# Antibody variants against a Roadblock/LAMTOR2 domain-containing protein

The target was a Roadblock/LAMTOR2 domain-containing protein: MSEEITGILNSLKSIKGVHGAVLIEKFGLIKGSALPGWVDQEAVAAMVTLILKASQRASKELEQGQFFSAIIESEKGKILFSEIKGSILCIITTKETKLGIINLKLDAASSALEDVI

The starting antibody Fv, numbered sequentially along each chain, was: VH: QVQLQQWGAGLLKPSETLSLTCAVYGGSFRGIHWSWIRQPPGKGLEWIGEILADVYPDYNPSLKSRVTMSVDTSKNQFSLKVSSVTAADTAVYFCARISNEGRSVDVWGKGTTVTVSS VL: QSVLTQPPSASGTPGQRVSISCSGSSSNFADMTVWWYQQLPGTAPKLLIFLNNKRPSGVPDRFSGSKSGTSASLAISGLRSEDEADYYCAAAEDVSDPWVFGTGTKVTVL

Predicted structure:
């Protein structure tokens, strides 16, 4: 189970400019990880849950409906969040990574993850 | 092992403000959600709210207009205020930790009995 | 204010299996996740089950949880006198939603 998820996450990591990926259940349990070795994975799970909670609250308070995804753009890169069947896929990329290319690969990975979740 | 010690005034008159404090020992304070949960006599539990130590609090909508939570990171303490209390606020009040993985209330204080006189 | 429904009581003799149901009136219960808490007389609650069916470290494996689209259940196998307590379910749909707690079930060991 987790080896299948990790394999899908590693395929995302093969995209130029993708540093890593992690799949987290909406209540903070890590389902699979392909993050750089220096990353504290439990700290990332806590941060993803915090961002999910804030994003869902913002969507609800502003009457935008169900949260699907978010992007954080920072000086050195991007962090992408995509909801998949009750879980959150989190992807870390370089600043130069183009969202259009990543969105195509995200659709394929999301479909594969839905089959194994 | 994380331990919680809570205190505050236990007898109030209607319209007063309930004020409780909880101190955290034996674990990390920052990056953890801290919560208050109450239990009226002979009844079930009610989540009042939670606060991430350096982020915005989140409250039960049914109580939001009267509730304020705050933290003191220098003392590893978090606090609850409930304004304009009535007899309906009589309960045992627990401070608690919400785990980051699994979002579970996994550490509880011993409780403070609060009675609002009629 | 929604609340989860539990039977007010359940009983068994030592060694028996006792099950406690938890159900919501909301059509979205299928999308909710369930926690279970044990409260011994005069004490604070203790986490027994999280995320429908997972046990924290230190909770005996005779406690088990399950969830379907219409209800959740806590089962106590091999009932012991020390299991006499109140049991509460809690549920939430998402991380931004408040927990809703059950009405509580008093388990008596005969």
């Amino acid at each position: 189970m987790s080896e299948e998820i990790t394999g899908i996450l590693n395929s995302l990591k093969s995209i130029k400019g993708v540093h890593g990926a992690v799949l987290i259940e909406k209540f903070g349990l890590i389902k699979g990880s392909a993050l750089p070795g220096w990353v504290d994975q439990e700290a990332v799970a806590a941060m993803v849950t915090l961002i999910l909670k804030a994003s869902q609250r913002a969507s609800k308070e502003l009457e935008q409906g169900q949260f699907f995804s978010a992007i954080i753009e920072s000086e050195k890169g991007k962090i992408l969040f995509s909801e998949i069947k009750g879980s959150i896929l989190c992807i870390i990329t370089t600043k130069e990574t183009k969202l259009g290319i990543i969105n195509l690969k995200l659709d394929a990975a999301s479909s594969a993850l839905e089959d194994v979740i | 092992q994380v331990q919680l010690q809570q205190w505050g005034a236990g007898l109030l008159k209607p319209s007063e403000t309930l004020s409780l404090t909880c101190a955290v020992y034996g674990g990390s304070f920052r990056g953890i959600h801290w919560s208050w949960i109450r239990q009226p006599p002979g009844k079930g539990l009610e989540w009042i709210g939670e606060i991430l130590a350096d982020v915005y609090p989140d409250y039960n909508p049914s109580l939001k207009s009267r509730v304020t939570m705050s933290v003191d990171t220098s003392k590893n303490q978090f606090s609850l205020k409930v304004s304009s209390v009535t007899a309906a606020d009589t309960a045992v009040y627990f401070c608690a930790r919400i785990s980051n993985e699994g979002r579970s209330v996994d550490v509880w204080g011993k409780g403070t009995t609060v009675t609002v006189s009629s | 204010q929604s609340v989860l429904t539990q039977p007010p009581s359940a009983s068994g003799t030592p060694g028996q299996r006792v099950s406690i149901s938890c159900s919501g009136s909301s059509s979205n219960f299928a999308d909710m996740t369930v926690w279970w808490y044990q409260q011994l007389p005069g004490t604070a609650p203790k986490l027994l089950i999280f995320l429908n069916n997972k046990r924290p470290s230190g909770v005996p494996d005779r406690f088990s949880g399950s969830k379907s689209g219409t209800s959740a259940s806590l089962a106590i196998s091999g009932l012991r006198s020390e299991d006499e307590a109140d049991y509460y379910c809690a549920a939430a749909e998402d991380v931004s939603d408040p927990w809703v707690f059950g009405t509580g079930t008093k388990v008596t060991v005969l």

All structures and binding outcomes here were computed, and none was measured.

## Heavy-chain Y56T and light-chain S96Q

With heavy-chain Y56T and light-chain S96Q, predicted binding stayed about the same as the starting design's. Y56 had rested against target R57, whereas threonine found no lasting partner. S96 had hydrogen-bonded to target Q56, which glutamine only grazed. Neither original contact seemed essential here.

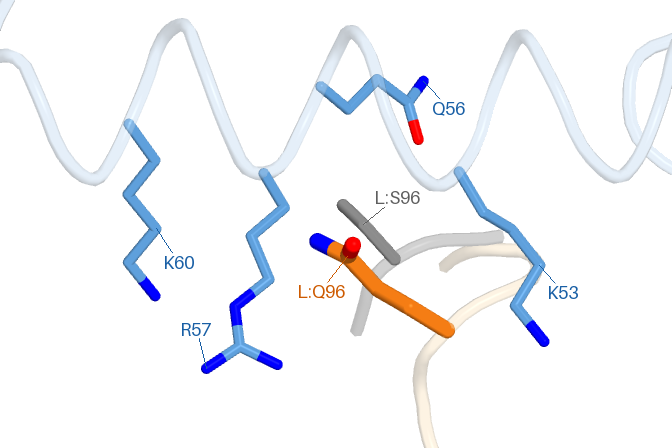
Light-chain S96Q, with the old side chain gray, the new one orange, and target K53, Q56, R57 and K60 blue. These views use one predicted model apiece and draw its polar contacts as dashes; the text follows the consensus of the predictions, so the two can differ.

## Light-chain D31R

Light-chain D31R came out roughly equivalent to the start in the predictions. Aspartate had skimmed target K26, and arginine formed a backbone hydrogen bond to it. Meanwhile, light-chain D94 traded its hydrogen bond to target Q56 for a salt bridge with K26, so gains and losses may have cancelled.

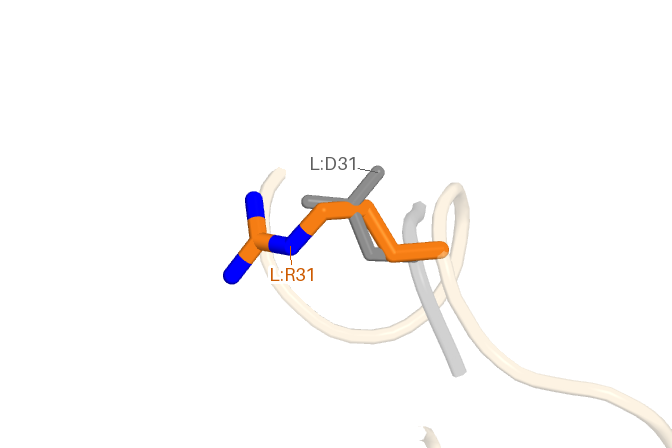
Light-chain D31R, with no target residue near enough to draw.

## Heavy-chain G102R and light-chain L51E

Modelled binding for heavy-chain G102R with light-chain L51E was far worse than for the start. G102 had bonded backbone to backbone with target F27, while L51 lay against target F27 and L29. The variant could not be placed reliably, but crowding at the glycine or charge beside these hydrophobic residues could have been responsible.

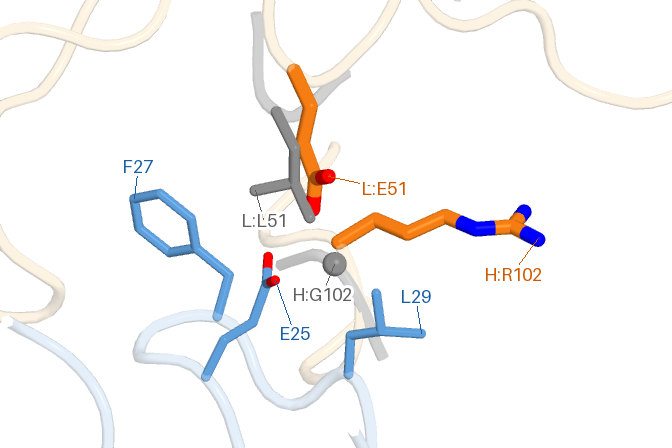
Light-chain L51E and heavy-chain G102R beside target E25, F27 and L29.

## Heavy-chain V55Q and G102M

Heavy-chain V55Q with G102M was predicted to be detrimental relative to the start. V55 had made a hydrophobic contact with target L50, and G102 a backbone bond with target F27. The new arrangement was uncertain, so either glutamine's polarity or methionine's bulk might have interfered.

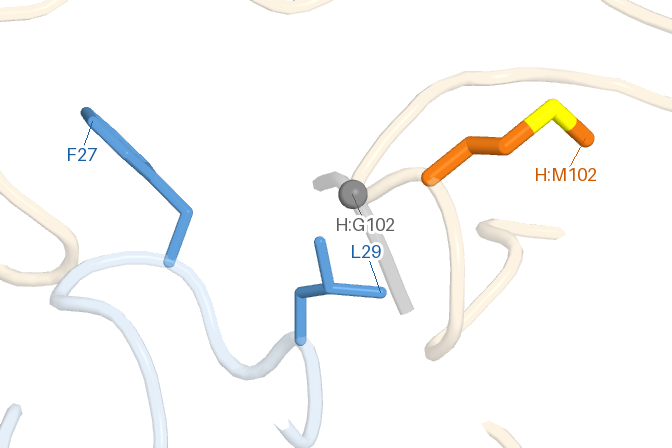
Heavy-chain G102M near target F27 and L29.

## Light-chain L51E and D94P

The light-chain L51E and D94P variant was expected to bind far more weakly than the start. No dependable model of the complex emerged. Proline replaced a residue hydrogen-bonded to target Q56 and may have distorted the loop. Glutamate again replaced the leucine against target F27 and L29, suggesting that this patch disfavored charge, although L51E was never tested alone.

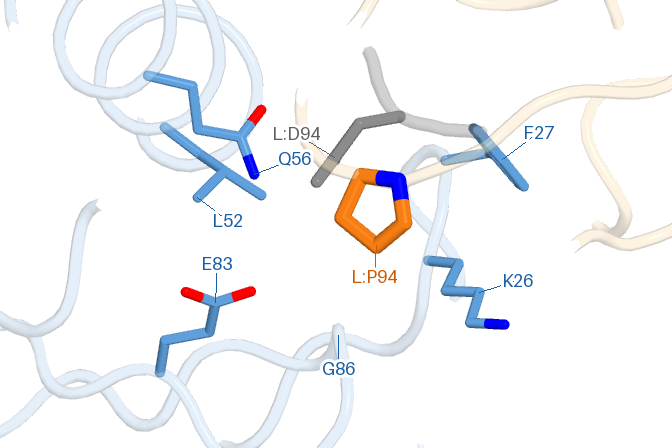
Light-chain D94P with target residues including K26, F27, L52 and Q56.

## Light-chain E93V

For light-chain E93V, the computed comparison with the start was about even. Valine kept the hydrogen bond to target K26. That bond used the backbone, which probably explains why such different side chains served equally well.

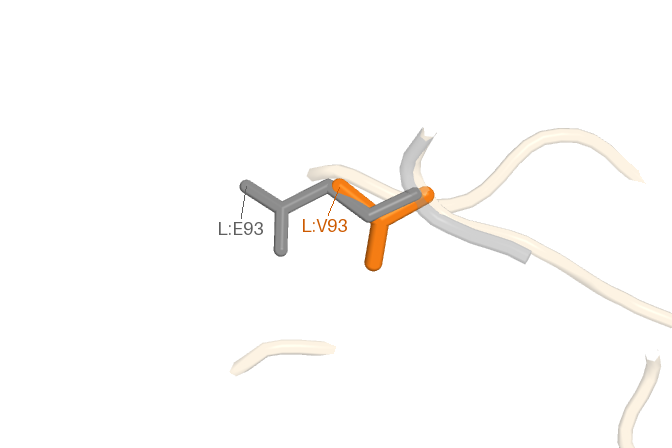
Light-chain E93V, with no target residue within drawing distance.

## Heavy-chain H33F

Predicted binding for heavy-chain H33F was far better than for the start, making it the best design so far. Histidine had only brushed target K53, but phenylalanine settled against helical target residues A46 and T49. Its nonpolar ring probably suited their methyl groups.

Other heavy-chain residues gained contacts too: N100 hydrogen-bonded to the backbone of target E42, E101 reached target I30, and R103 met target T49.

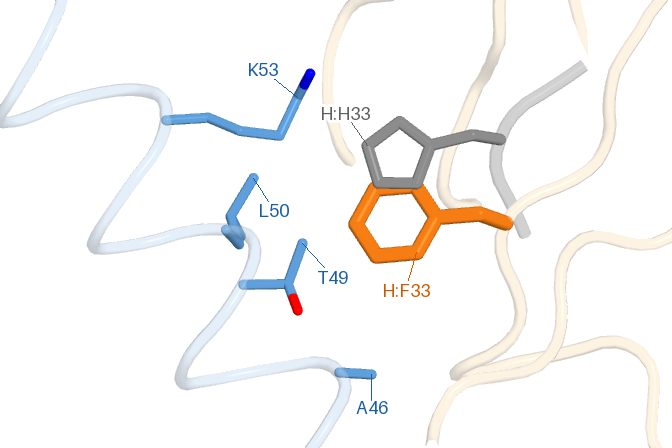
Heavy-chain H33F facing target A46, T49, L50 and K53.

## Light-chain D94I and V95F

Light-chain D94I with V95F was computed to harm binding relative to the H33F design. Isoleucine contacted target K26 and F27 but gave up the hydrogen bond to target Q56. Phenylalanine stayed against target T49, L52 and K53, yet lost valine's F27 contact and backbone bond to K53. Light-chain E93 and S96 also lost hydrogen bonds, suggesting that the added bulk shifted the loop.

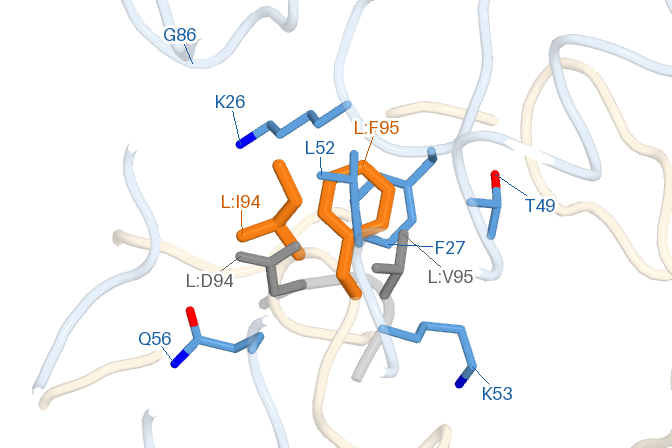
Light-chain V95F and D94I among target K26, F27, T49, L52, K53 and Q56.

## Heavy-chain G31Y

The heavy-chain G31Y variant and the H33F design were predicted to bind about equally. Glycine had scarcely reached target A46, whereas tyrosine lay against target A43 and M47. However, the contacts that heavy-chain N100, E101 and R103 had gained with H33F disappeared, perhaps offsetting the new packing.

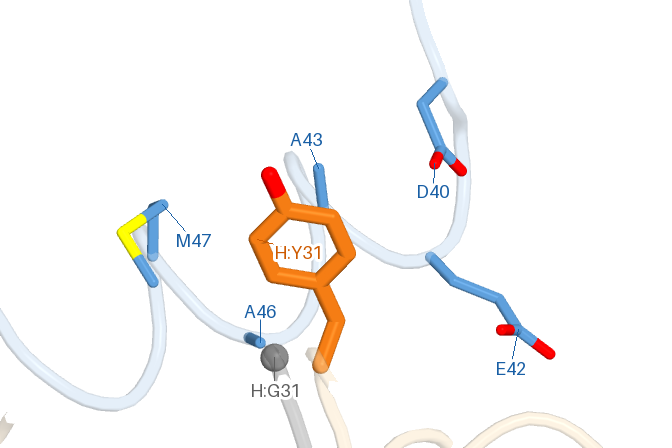
Heavy-chain G31Y near target E42, A43, A46 and M47.

## Heavy-chain G102H and light-chain V95S

Heavy-chain G102H with light-chain V95S fared far worse in the predictions than the H33F design. G102 had supplied a backbone bond to target F27, and V95 had nestled among target F27, T49, L52 and K53. The new contacts could not be assigned with confidence. Histidine may have been too large, or serine too small and polar.

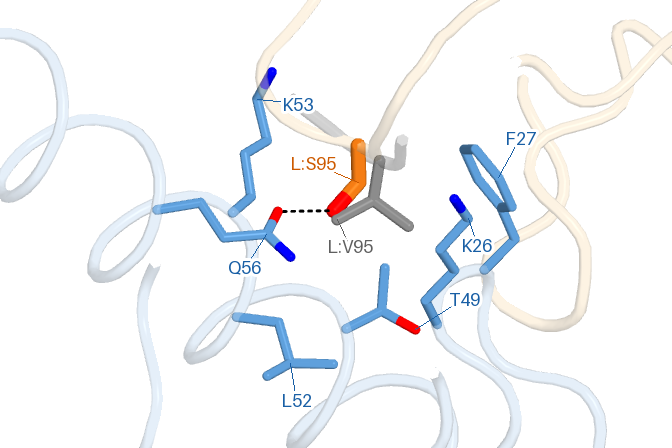
Light-chain V95S beside target F27, T49, L52 and K53.

## Heavy-chain G31S and P57T

Modelled binding for heavy-chain G31S with P57T was better than for the H33F design, and both mutations were carried forward. Serine, like glycine, only grazed target A46, and now also M47. Threonine brushed target R57, where proline had made no stable contact.

Nearby, heavy-chain F33 gained packing with target K53, and heavy-chain Y56 with target L50 and K53. Heavy-chain V55 left target L50, and light-chain V95 left target T49. The benefit may therefore have been indirect, and neither mutation could be credited alone.

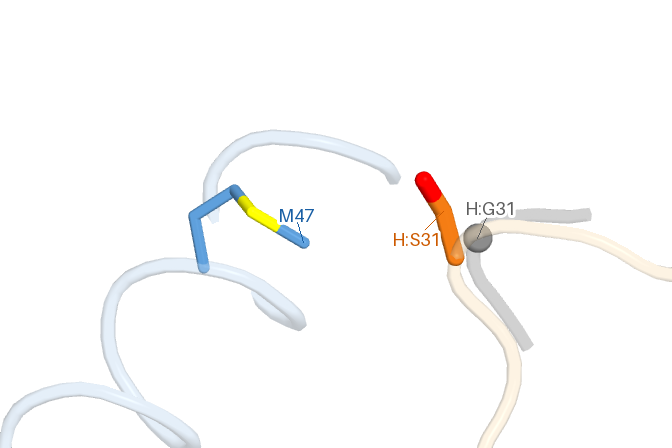
Heavy-chain G31S next to target M47.

## Heavy-chain F33D

Heavy-chain F33D was predicted to be strongly detrimental relative to the best design so far. The ring had covered target T49, L50 and K53, but aspartate held no steady contact, despite the nearby lysine. Heavy-chain R103 also lost target T49, and light-chain V95 its backbone bond to K53. Together with H33F, this pointed to a need for nonpolar bulk.

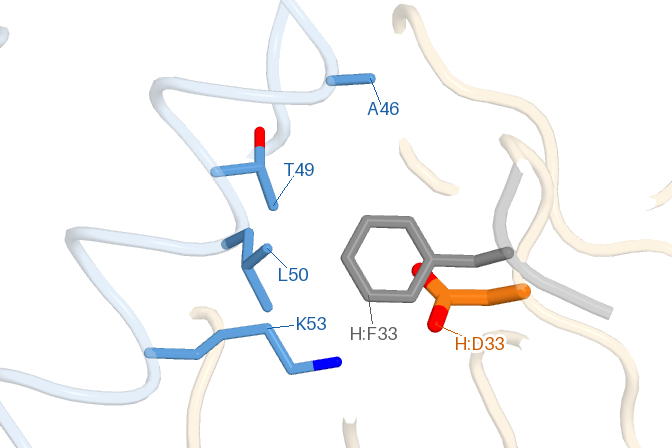
Heavy-chain F33D facing target A46, T49, L50 and K53.

## Heavy-chain N100D

The heavy-chain N100D variant was expected to bind more weakly than the best design so far. Asparagine had touched target A46 and hydrogen-bonded to the backbone of target E42, while aspartate made only glancing contacts. Aspartate lacks the amide's hydrogen-bond donor, and E42 may have repelled it. Heavy-chain E101 also lost packing, and new light-chain bonds to target K60 apparently did not compensate.

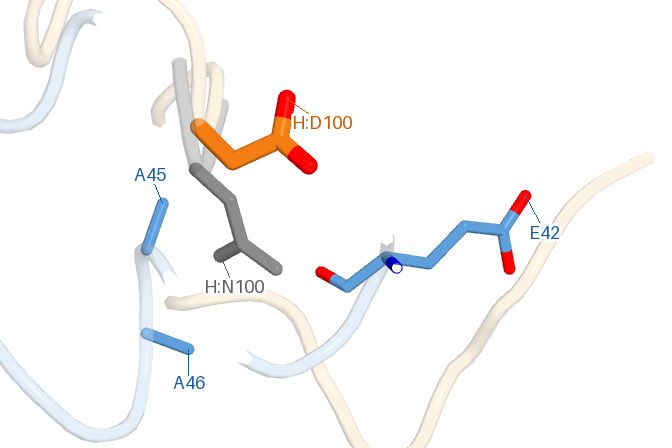
Heavy-chain N100D near target E42, A45 and A46.

## Heavy-chain V105F and light-chain S96T

Heavy-chain V105F with light-chain S96T improved on the best design so far in the predictions, and both were kept. Serine had contacted and hydrogen-bonded to target Q56. Threonine lost the bond but leaned on both target K53 and Q56, plausibly through its extra methyl group. Heavy-chain position 105 had no stable target contact before or after, so the contacts did not explain any contribution from it.

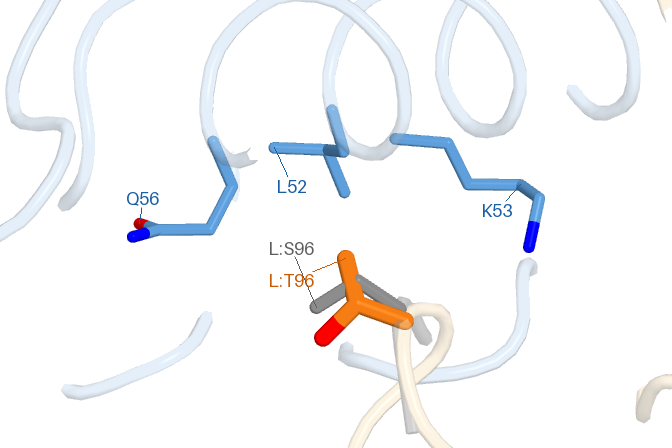
Light-chain S96T beside target L52, K53 and Q56.

## Heavy-chain N100K and light-chain D94F

Computed binding for heavy-chain N100K with light-chain D94F was far worse than for the best design so far. Lysine formed a salt bridge with target E42 but lost asparagine's bond to that residue's backbone and its contact with target A46. Heavy-chain E101 also lost its bond to the backbone of target I30. Light-chain position 94 remained peripheral. The salt bridge may have been a poor trade, though the mutations were not separated.

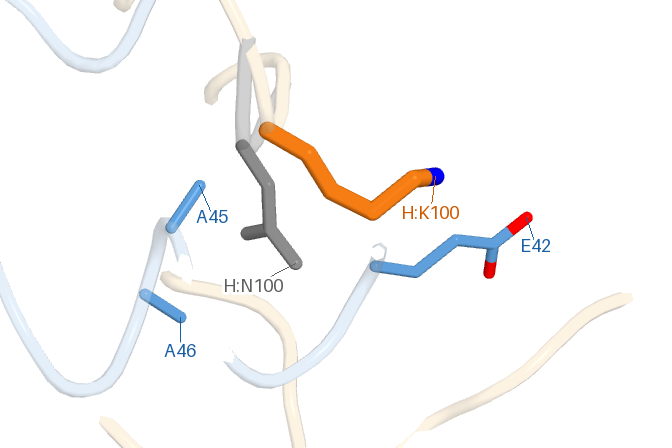
Heavy-chain N100K near target E42, A45 and A46.

## Heavy-chain R103L

Heavy-chain R103L was predicted to weaken binding greatly relative to the best design so far. Leucine kept the backbone bond to target F27 and the packing against target F27 and T49, and removed a positive charge near target K53. Yet heavy-chain D58 lost its salt bridge and packing with K53, and heavy-chain F33 lost target A46. Arginine may have helped position these neighbors.

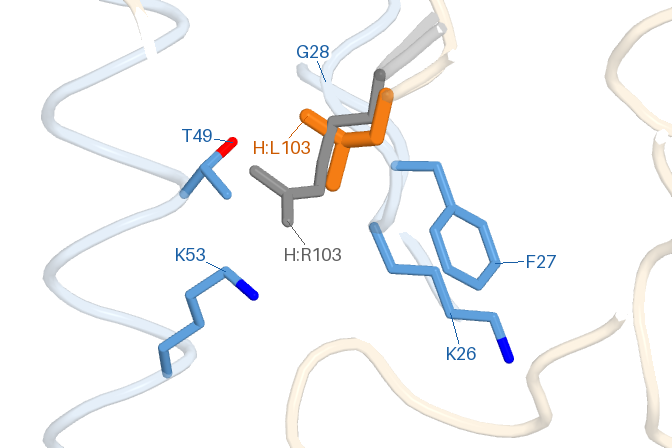
Heavy-chain R103L among target K26, F27, G28, T49 and K53.

## The final design and what the target wanted

The best design overall carried heavy-chain G31S, H33F, P57T and V105F with light-chain S96T, and was predicted to bind far better than the start: VH: QVQLQQWGAGLLKPSETLSLTCAVYGGSFRSIFWSWIRQPPGKGLEWIGEILADVYTDYNPSLKSRVTMSVDTSKNQFSLKVSSVTAADTAVYFCARISNEGRSFDVWGKGTTVTVSS VL: QSVLTQPPSASGTPGQRVSISCSGSSSNFADMTVWWYQQLPGTAPKLLIFLNNKRPSGVPDRFSGSKSGTSASLAISGLRSEDEADYYCAAAEDVTDPWVFGTGTKVTVL

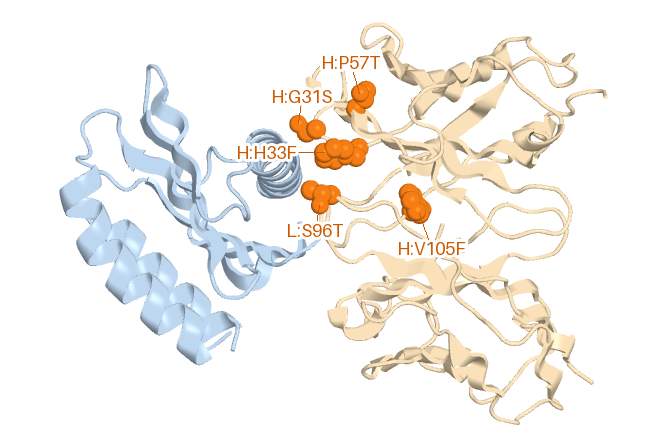
The final complex, with the target pale blue, the binder pale orange and side chains differing from the start as orange spheres.

Along the target's helix, the predictions favored a nonpolar ring at heavy-chain 33 against target A46, T49 and L50. They preferred a neutral amide at heavy-chain 100, bonded to the backbone of target E42, and arginine over leucine at heavy-chain 103. Acidic heavy-chain E50 and D58 paired with target K53, though neither was varied.

Around target F27 and L29, the favored designs kept glycine at heavy-chain 102, leucine at light-chain 51 and compact valine at light-chain 95. These positions were only mutated in pairs, so their individual roles remained inferences.

The predictions argued against acid at heavy-chain 33 or 100 and, less certainly, against lysine at heavy-chain 100, bulk at heavy-chain 102 and negative charge at light-chain 51. They tended to reward added packing when the surrounding backbone hydrogen bonds survived.